A minibinder for a NifU C-terminal domain protein

The target is a NifU C-terminal domain-containing protein from the Bacteroidota/Chlorobiota group, part of a family involved in iron-sulfur cluster assembly. Its site is a helical surface that mixes nonpolar, polar and charged side chains.

Target sequence: MSENVSMTAAKDPGLRVQVEAALDTLRPYLEADGGSVRLVEITEEMVVELELLGACETCPMSSMTLRAGIEQAVKRSVPQINRVEAVNV

Starting minibinder, 94 residues: SPDDEFLRTMLRLFKSAIDSGMPKSYFGVLLHTLRDFGDDVLAEERFRRRNMALVDEIEEVAEAFLRGEMSKREARARVRAIMEEIRRVVEEAQ

This is the structural model for those sequences.
Amino acid sequence: MSENVSMTAAKDPGLRVQVEAALDTLRPYLEADGGSVRLVEITEEMVVELELLGACETCPMSSMTLRAGIEQAVKRSVPQINRVEAVNV
Amino acid sequence: SPDDEFLRTMLRLFKSAIDSGMPKSYFGVLLHTLRDFGDDVLAEERFRRRNMALVDEIEEVAEAFLRGEMSKREARARVRAIMEEIRRVVEEAQ
Repeated sequence: MSENVSMTAAKDPGLRVQVEAALDTLRPYLEADGGSVRLVEITEEMVVELELLGACETCPMSSMTLRAGIEQAVKRSVPQINRVEAVNV
Repeated sequence: SPDDEFLRTMLRLFKSAIDSGMPKSYFGVLLHTLRDFGDDVLAEERFRRRNMALVDEIEEVAEAFLRGEMSKREARARVRAIMEEIRRVVEEAQ
């Protein structure tokens, strides 16, 4: 029965709302530098897949650091999330 | 503990941001995340003294660095010292 919780959480519309809310708290900071993020999908493995946009996309080292910072903010707000990945870099 | 893991991760990210020359707004992302953690600590009476002291110390370093009152070398040294403080306190709690 514990399997059902994991699969249900991945399909839960409330989960996407929570993740989007977490990302919204970060957007003012990202947009101040000409960057942004778009939520693409939350996988069954509880991985948040993002597109990094604009300035957030350009330097591999900066993108790695940025992704890790976003991951911490998301995981703190939505503890069910295992990691955050950028799908367009 | 999960709190210690979080604080160590935040310190590592601050150090990486300093080393990489990340823009001030990225430090805003990190400080926002740290402050949200601090708010949760204030809500839990038993844990807040130690964790709030660590949150305050990390905030002080980041803000002094952003204001230009602390050099990169100085900020890195302070981050390292806080990391050692976390390790030492964990050992004493044993």

At the start, the binder's first helix runs past target Thr65, Ala68, Gln72 and Arg76, while its second also reaches target Thr25, Tyr29 and Asp33. All structures and binding effects here are computed rather than measured. Mutations always refer to the binder, and each candidate is built from and compared with the template, the best design so far.

1. Relative to the template, would S16Y be expected to raise or lower binding? Lower it, most likely. Binder Ser16, in helix 1, hydrogen bonds to target Thr65. The tyrosine variant has no reliable modelled pose, but its ring plausibly puts the hydroxyl too far out to keep that bond.

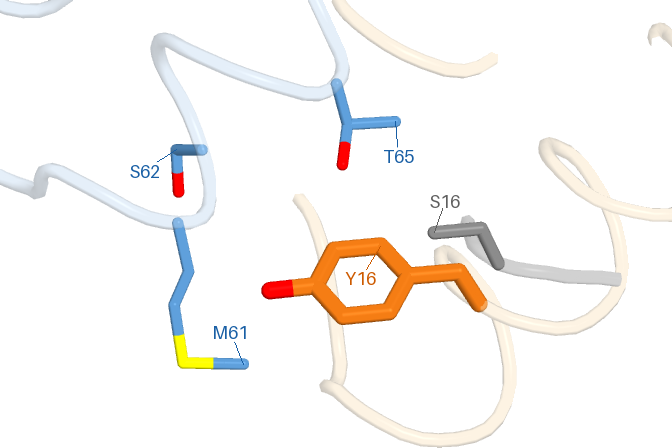
S16Y is shown near target Met61, Ser62 and Thr65, with the old side chain gray, the new one orange and target residues blue. Here and below, any dashes link polar atoms that lie close in one sampled model; the text goes by what most predictions agree on, which may be fewer bonds.

2. After F37M, is the binder predicted to bind more or less avidly? Less avidly, it seems. Binder Phe37, in helix 2, rests against target Arg76. The variant cannot be placed with confidence; flexible methionine may be a poor substitute for a flat ring beside arginine.

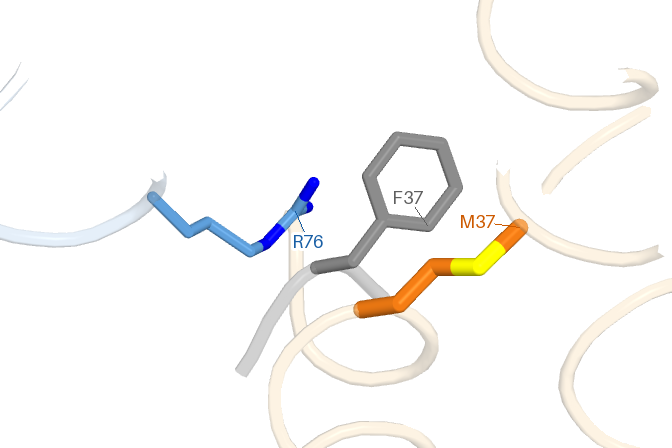
F37M is shown with target Arg76.

3. Judge S25K+F37Q: does predicted binding drop? Yes, it drops. Binder Ser25, in helix 2, hydrogen bonds to target Asp33 and the backbone of target Tyr29. This candidate replaces both that small hydroxyl side chain and the ring beside target Arg76. Its pose is uncertain, and either mutation could be responsible.

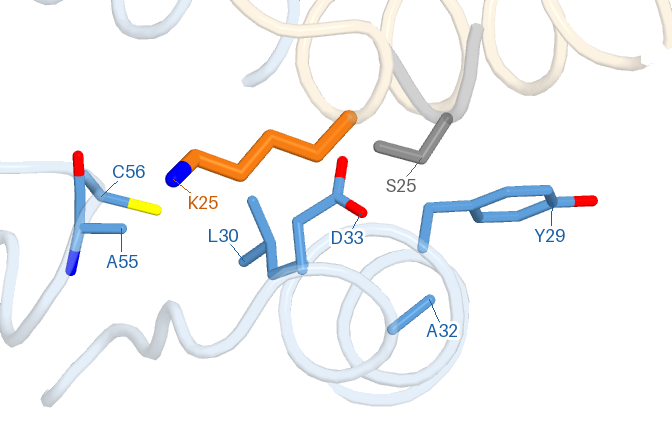
S25K is shown with target Tyr29, Leu30, Ala32, Asp33, Ala55 and Cys56.

4. Is this binder improved by S25T? It appears not; predicted binding worsens. Threonine keeps the hydroxyl that binder Ser25 offers to target Tyr29 and Asp33, but adds a methyl branch. Branching so near the backbone may disturb the local fit, although there is no dependable pose to confirm it.

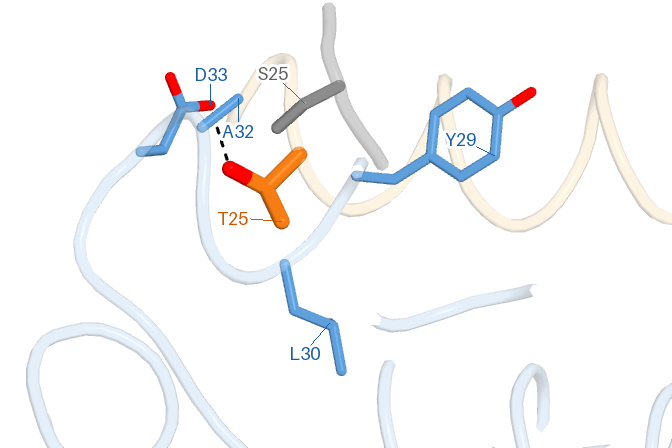
S25T is shown with target Tyr29, Leu30, Ala32 and Asp33.

5. Does F6S retain, exceed or fall short of the template's computed binding? It falls short. Binder Phe6, in helix 1, lies against target Arg76. The new arrangement is unresolved, but serine is probably too small to cover the arginine as the ring does.

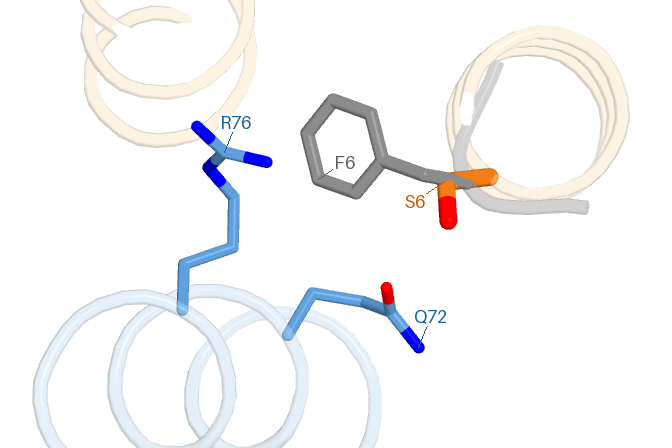
F6S is shown with target Gln72 and Arg76.

6. Is M10Y+S25Q predicted to bind less well than the template? Yes, less well. Binder Met10, in helix 1, contacts target Gln72, while binder Ser25 bonds to target Tyr29 and Asp33. Both replacements add bulk, but without a trustworthy pose or separate tests, the loss cannot be assigned to either.

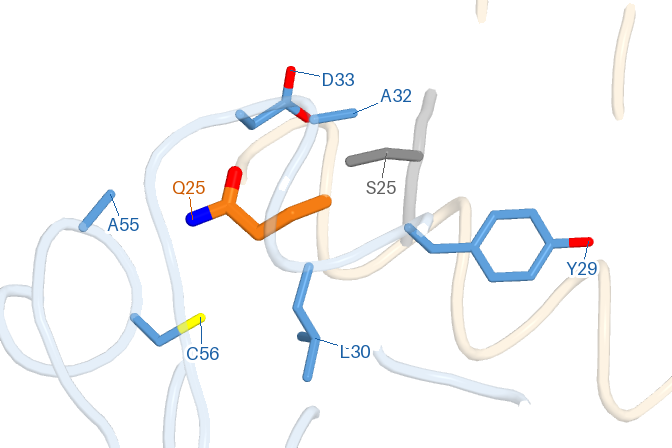
S25Q is shown with target Tyr29, Leu30, Ala32, Asp33, Ala55 and Cys56.

7. Would F6Q be expected to raise or lower binding? Lower it, most likely. Glutamine is longer than serine, yet it too leaves the pose uncertain. Together, the two results suggest that target Arg76 is better matched by the broad nonpolar face of binder Phe6 than by a polar side chain.

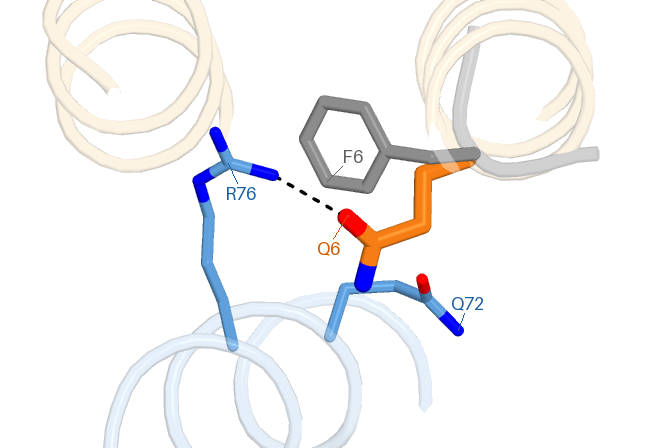
F6Q is shown with target Gln72 and Arg76.

8. After L13W, does the modelled binder hold the target more or less avidly? Less avidly, it seems. Binder Leu13, in helix 1, sits against target Ala68. Alanine allows a neighboring helix to approach closely, so tryptophan may lack room, though its placement is unknown.

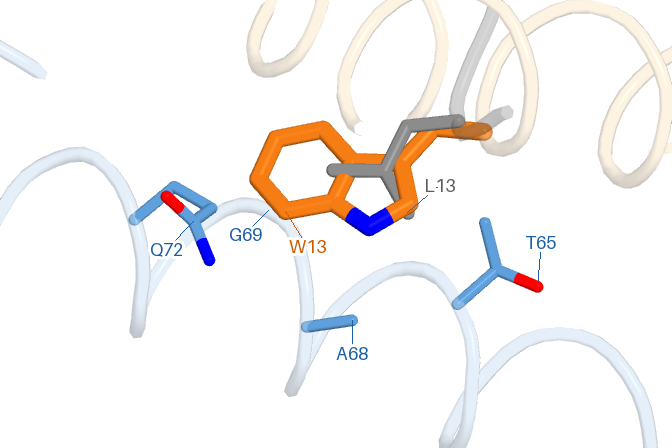
L13W is shown with target Thr65, Ala68, Gly69 and Gln72.

9. Consider T33D: does computed binding drop? Yes, it drops. Binder Thr33, in helix 2, nestles against target Gln72 and Ala73. No reliable pose emerges, but one likely cost is stripping water from a carboxylate beside these uncharged residues.

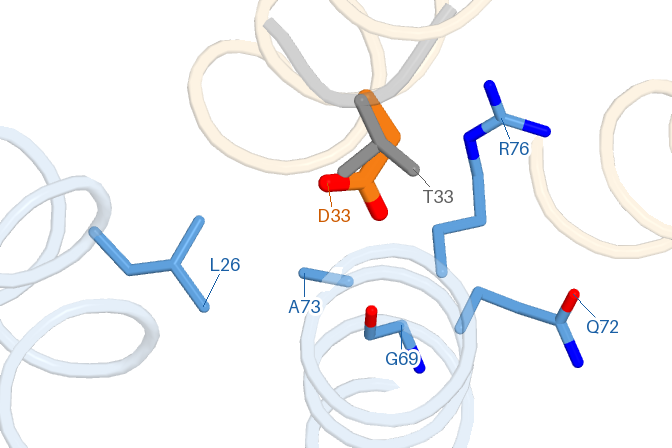
T33D is shown with target Leu26, Gly69, Gln72, Ala73 and Arg76.

10. Is this binder improved by S20K+Y26V? It appears so; predicted binding rises, and this becomes the template. In helix 1, binder Ser20 only grazes target Met61 and Thr65, whereas lysine lies against that methionine. In helix 2, binder Val26 keeps the tyrosine's contact with target Thr65 and Leu66 but gives up its hydrogen bond to the Thr65 backbone. Elsewhere, the backbones of binder Lys24 and Ser25 gain bonds to target Asp33, and binder Phe6 reaches target Gln72. Binder Pro23 and Val29 lose contact with target Asp33 and Tyr29, respectively. The smaller valine may let the helices settle differently, but neither mutation is tested alone.

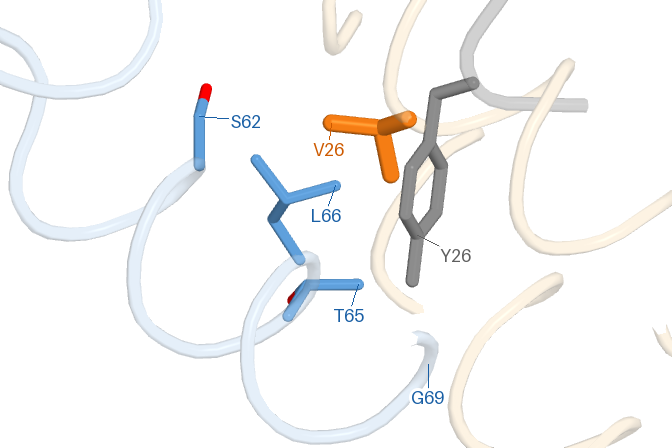
Y26V is shown with target Ser62, Thr65, Leu66 and Gly69.

11. Does L13R+L30Y retain, exceed or fall short of the template's predicted binding? It falls far short. Binder Leu13 now contacts target Thr65 and Ala68, and binder Leu30, in helix 2, skims target Gly69. The variant has no convincing pose. Added charge, added bulk or both may be unwelcome where the helices come so close.

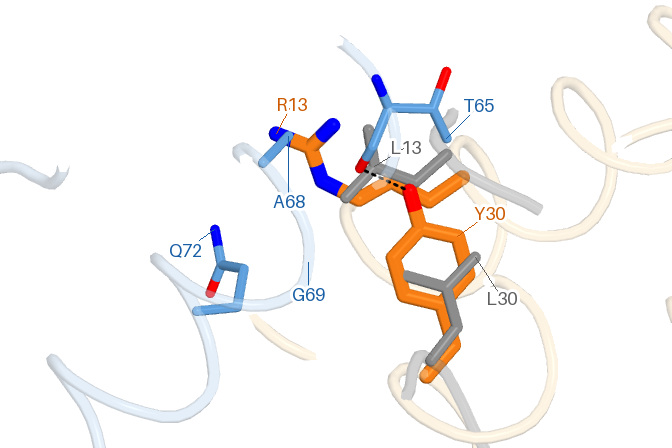
L13R+L30Y is shown with target Thr65, Ala68, Gly69 and Gln72.

12. Is D39P expected to bind less well than the template? No, far better, and it is carried forward. Binder Asp39, in a loop, has no stable target contact, and proline merely brushes target Arg76. However, that arginine's salt bridge switches from binder Asp40 to binder Asp3. Binder Phe37 gains a backbone hydrogen bond to the same arginine and contact with target Ala73, while binder Val29 leaves target Gly69. Proline restricts the backbone, so it probably helps indirectly by shaping the loop.

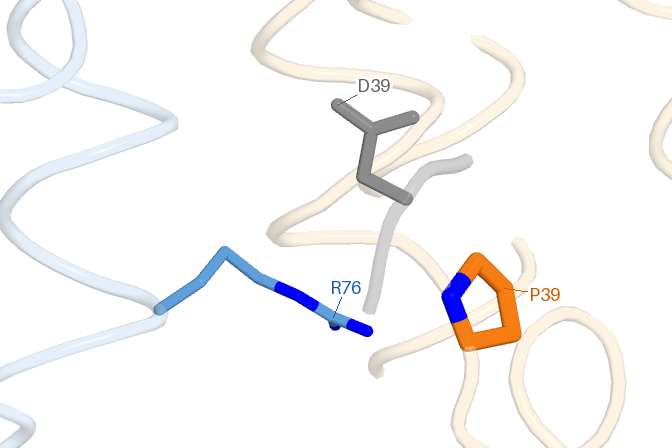
D39P is shown with target Arg76, with the old binder laid onto the new pose.

13. Relative to the template, would H32Y be expected to raise or lower binding? Lower it, most likely, and by a lot. Binder His32, in helix 2, hydrogen bonds to target Thr25 and Tyr29. Tyrosine preserves its packing against target Thr25, Leu26 and Tyr29 but loses the bonds, suggesting that histidine's ring nitrogens supply something packing cannot replace.

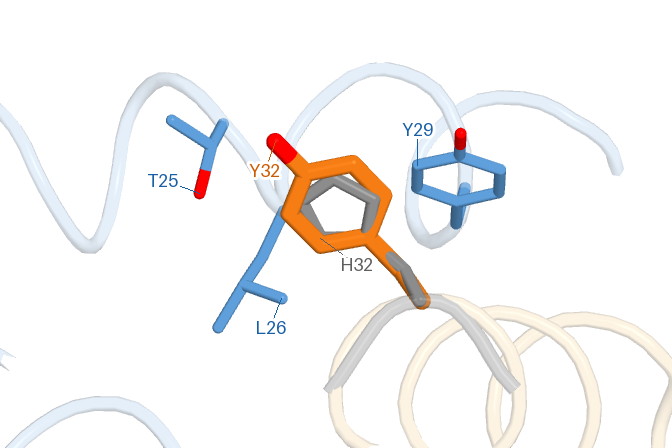
H32Y is shown with target Thr25, Leu26 and Tyr29.

14. After F6D+F37D, is the binder predicted to bind more or less avidly? Far less avidly, it seems. Binder Phe6 covers target Gln72 and Arg76, and binder Phe37 meets target Ala22, Ala73, Arg76 and Ser77. Aspartates might seem natural partners for arginine, yet no credible pose results. Their charge apparently cannot make up for the lost rings.

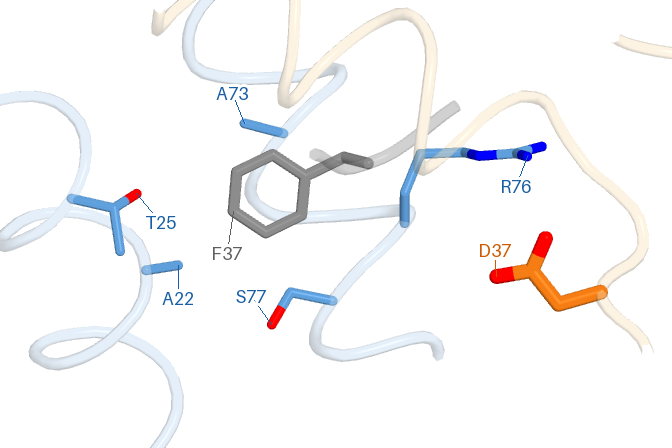
F37D is shown with target Ala22, Thr25, Ala73, Arg76 and Ser77, with the variant laid onto the earlier design's pose.

15. Judge L30I+F37W: does modelled binding drop? Yes, it drops. Binder position 30 loses its faint contact with target Gly69. Binder Trp37 still leans on target Arg76 but lacks phenylalanine's other contacts. That arginine also loses its interactions with binder Asp3, Phe6 and Gly38, although binder Val29 gains target Gly69 and Ile70. Tryptophan may be too large here, but the isoleucine could contribute too.

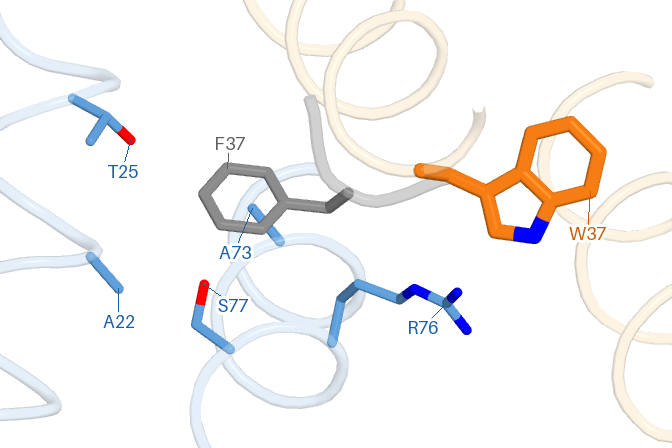
F37W is shown with target Ala22, Thr25, Ala73, Arg76 and Ser77.

16. Is this binder improved by S25Q+F37Y? It appears not; predicted binding is about the same, and the template stays. Binder Gln25 loses the bonds to target Asp33 and makes only glancing contacts. Binder Tyr37 leaves target Ala22, keeps the other contacts of phenylalanine and adds a hydrogen bond to target Thr25. Both mutations may be tolerated, or a gain may offset a loss.

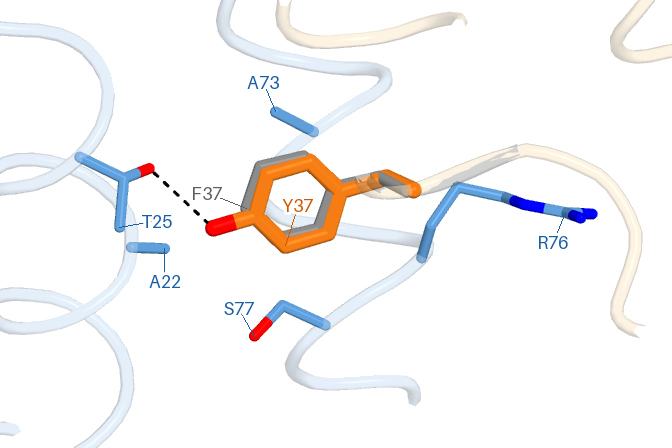
F37Y is shown with target Ala22, Thr25, Ala73, Arg76 and Ser77.

17. Does L13I+M22Y retain, exceed or fall short of the template's computed binding? It falls short by a wide margin. Binder Ile13 keeps target Ala68 but loses target Thr65. In the binder's loop, Tyr22 preserves methionine's contacts with target Met61, Ser62 and Thr65, adding hydrogen bonds to the threonine and to the backbones of the others. Binder Gly38 loses its backbone bond to target Arg76. Poorer packing at position 13 may contribute, but the contacts do not readily explain so large a fall.

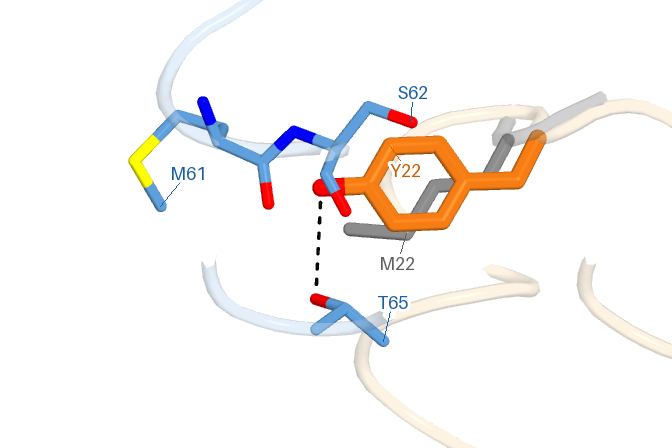
M22Y is shown with target Met61, Ser62 and Thr65.

18. Is K24R+D40Q predicted to bind less well than the template? No, better, and both mutations are kept. In helix 2, binder Arg24 only brushes target Asp33, where lysine makes a backbone hydrogen bond. Binder loop position 40 has no lasting target contact before or after, and binder Gly38 loses its bond to target Arg76. These contacts do not account for the gain.

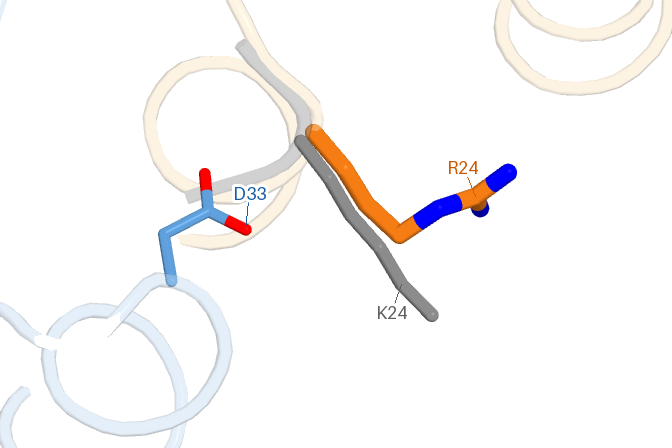
K24R is shown with target Asp33.

19. Would L13I+G28M be expected to raise or lower binding? Lower it, most likely. In helix 2, binder Met28 rests against target Tyr29, which glycine hardly reaches, but binder Ile13 again loses target Thr65. Binder Ser16 also loses its bond to that threonine, and binder Ser25 its backbone bond to target Asp33. Binder His32 shifts its bond from target Thr25 to Tyr29, while binder Val29 and Phe37 gain contact with target Leu26 and Thr25, respectively. The added packing seems not to repay the losses, though either mutation could be responsible.

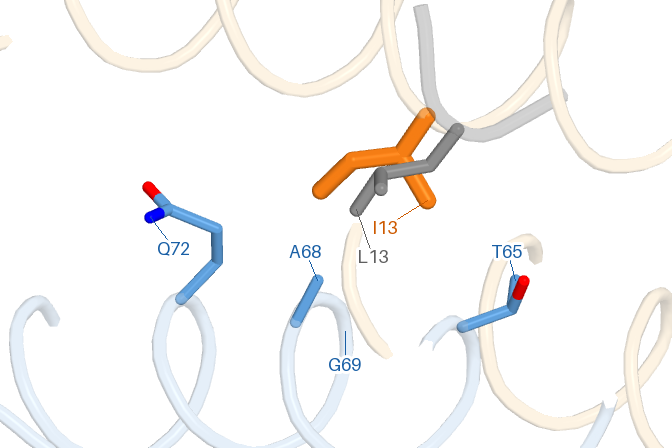
L13I is shown with target Thr65, Ala68, Gly69 and Gln72.

The best design overall is candidate 18, which carries S20K+K24R+Y26V+D39P+D40Q. It has a confidently modelled interface and is predicted to bind far better than the start.

Final sequence: SPDDEFLRTMLRLFKSAIDKGMPRSVFGVLLHTLRDFGPQVLAEERFRRRNMALVDEIEEVAEAFLRGEMSKREARARVRAIMEEIRRVVEEAQ

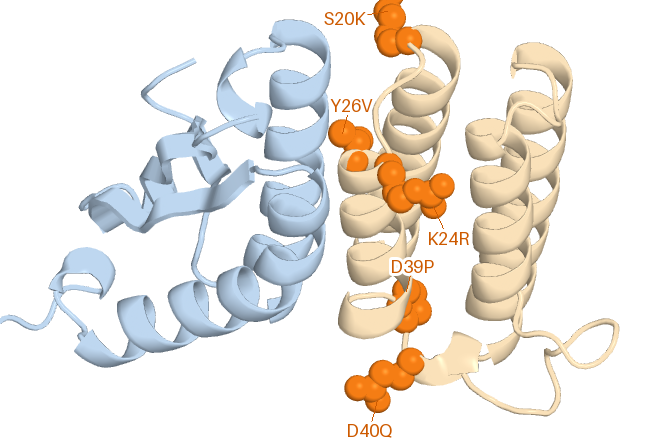
The whole final complex is shown with the target pale blue, the binder pale orange and the side chains that differ from the start as orange spheres.

Around target Arg76, the predictions favor aromatic rings at binder positions 6 and 37, a salt bridge from binder Asp3 and proline at loop position 39. Phenylalanine suits both ring positions, and tyrosine at 37 appears tolerated alongside S25Q. Along target Met61 to Ala73, the favored binder offers mostly nonpolar surface from Met10, Leu13, Met22, Val26 and Val29, supported by small polar Thr9, Ser16 and Thr33. Binder Lys20 and Val26 are favored as a pair, as are Arg24 and Gln40. Facing target Thr25 to Asp33, the predictions favor histidine at binder position 32 and serine over threonine at 25, probably for their hydrogen bonds.

The predictions argue against polar replacements for binder Phe6, methionine at 37, large rings at 13 or 16, tyrosine at 32 and aspartate at 33. Isoleucine or arginine at 13, and glutamine, aspartate or tryptophan at 37, also look unfavorable, although that evidence comes only from paired mutations.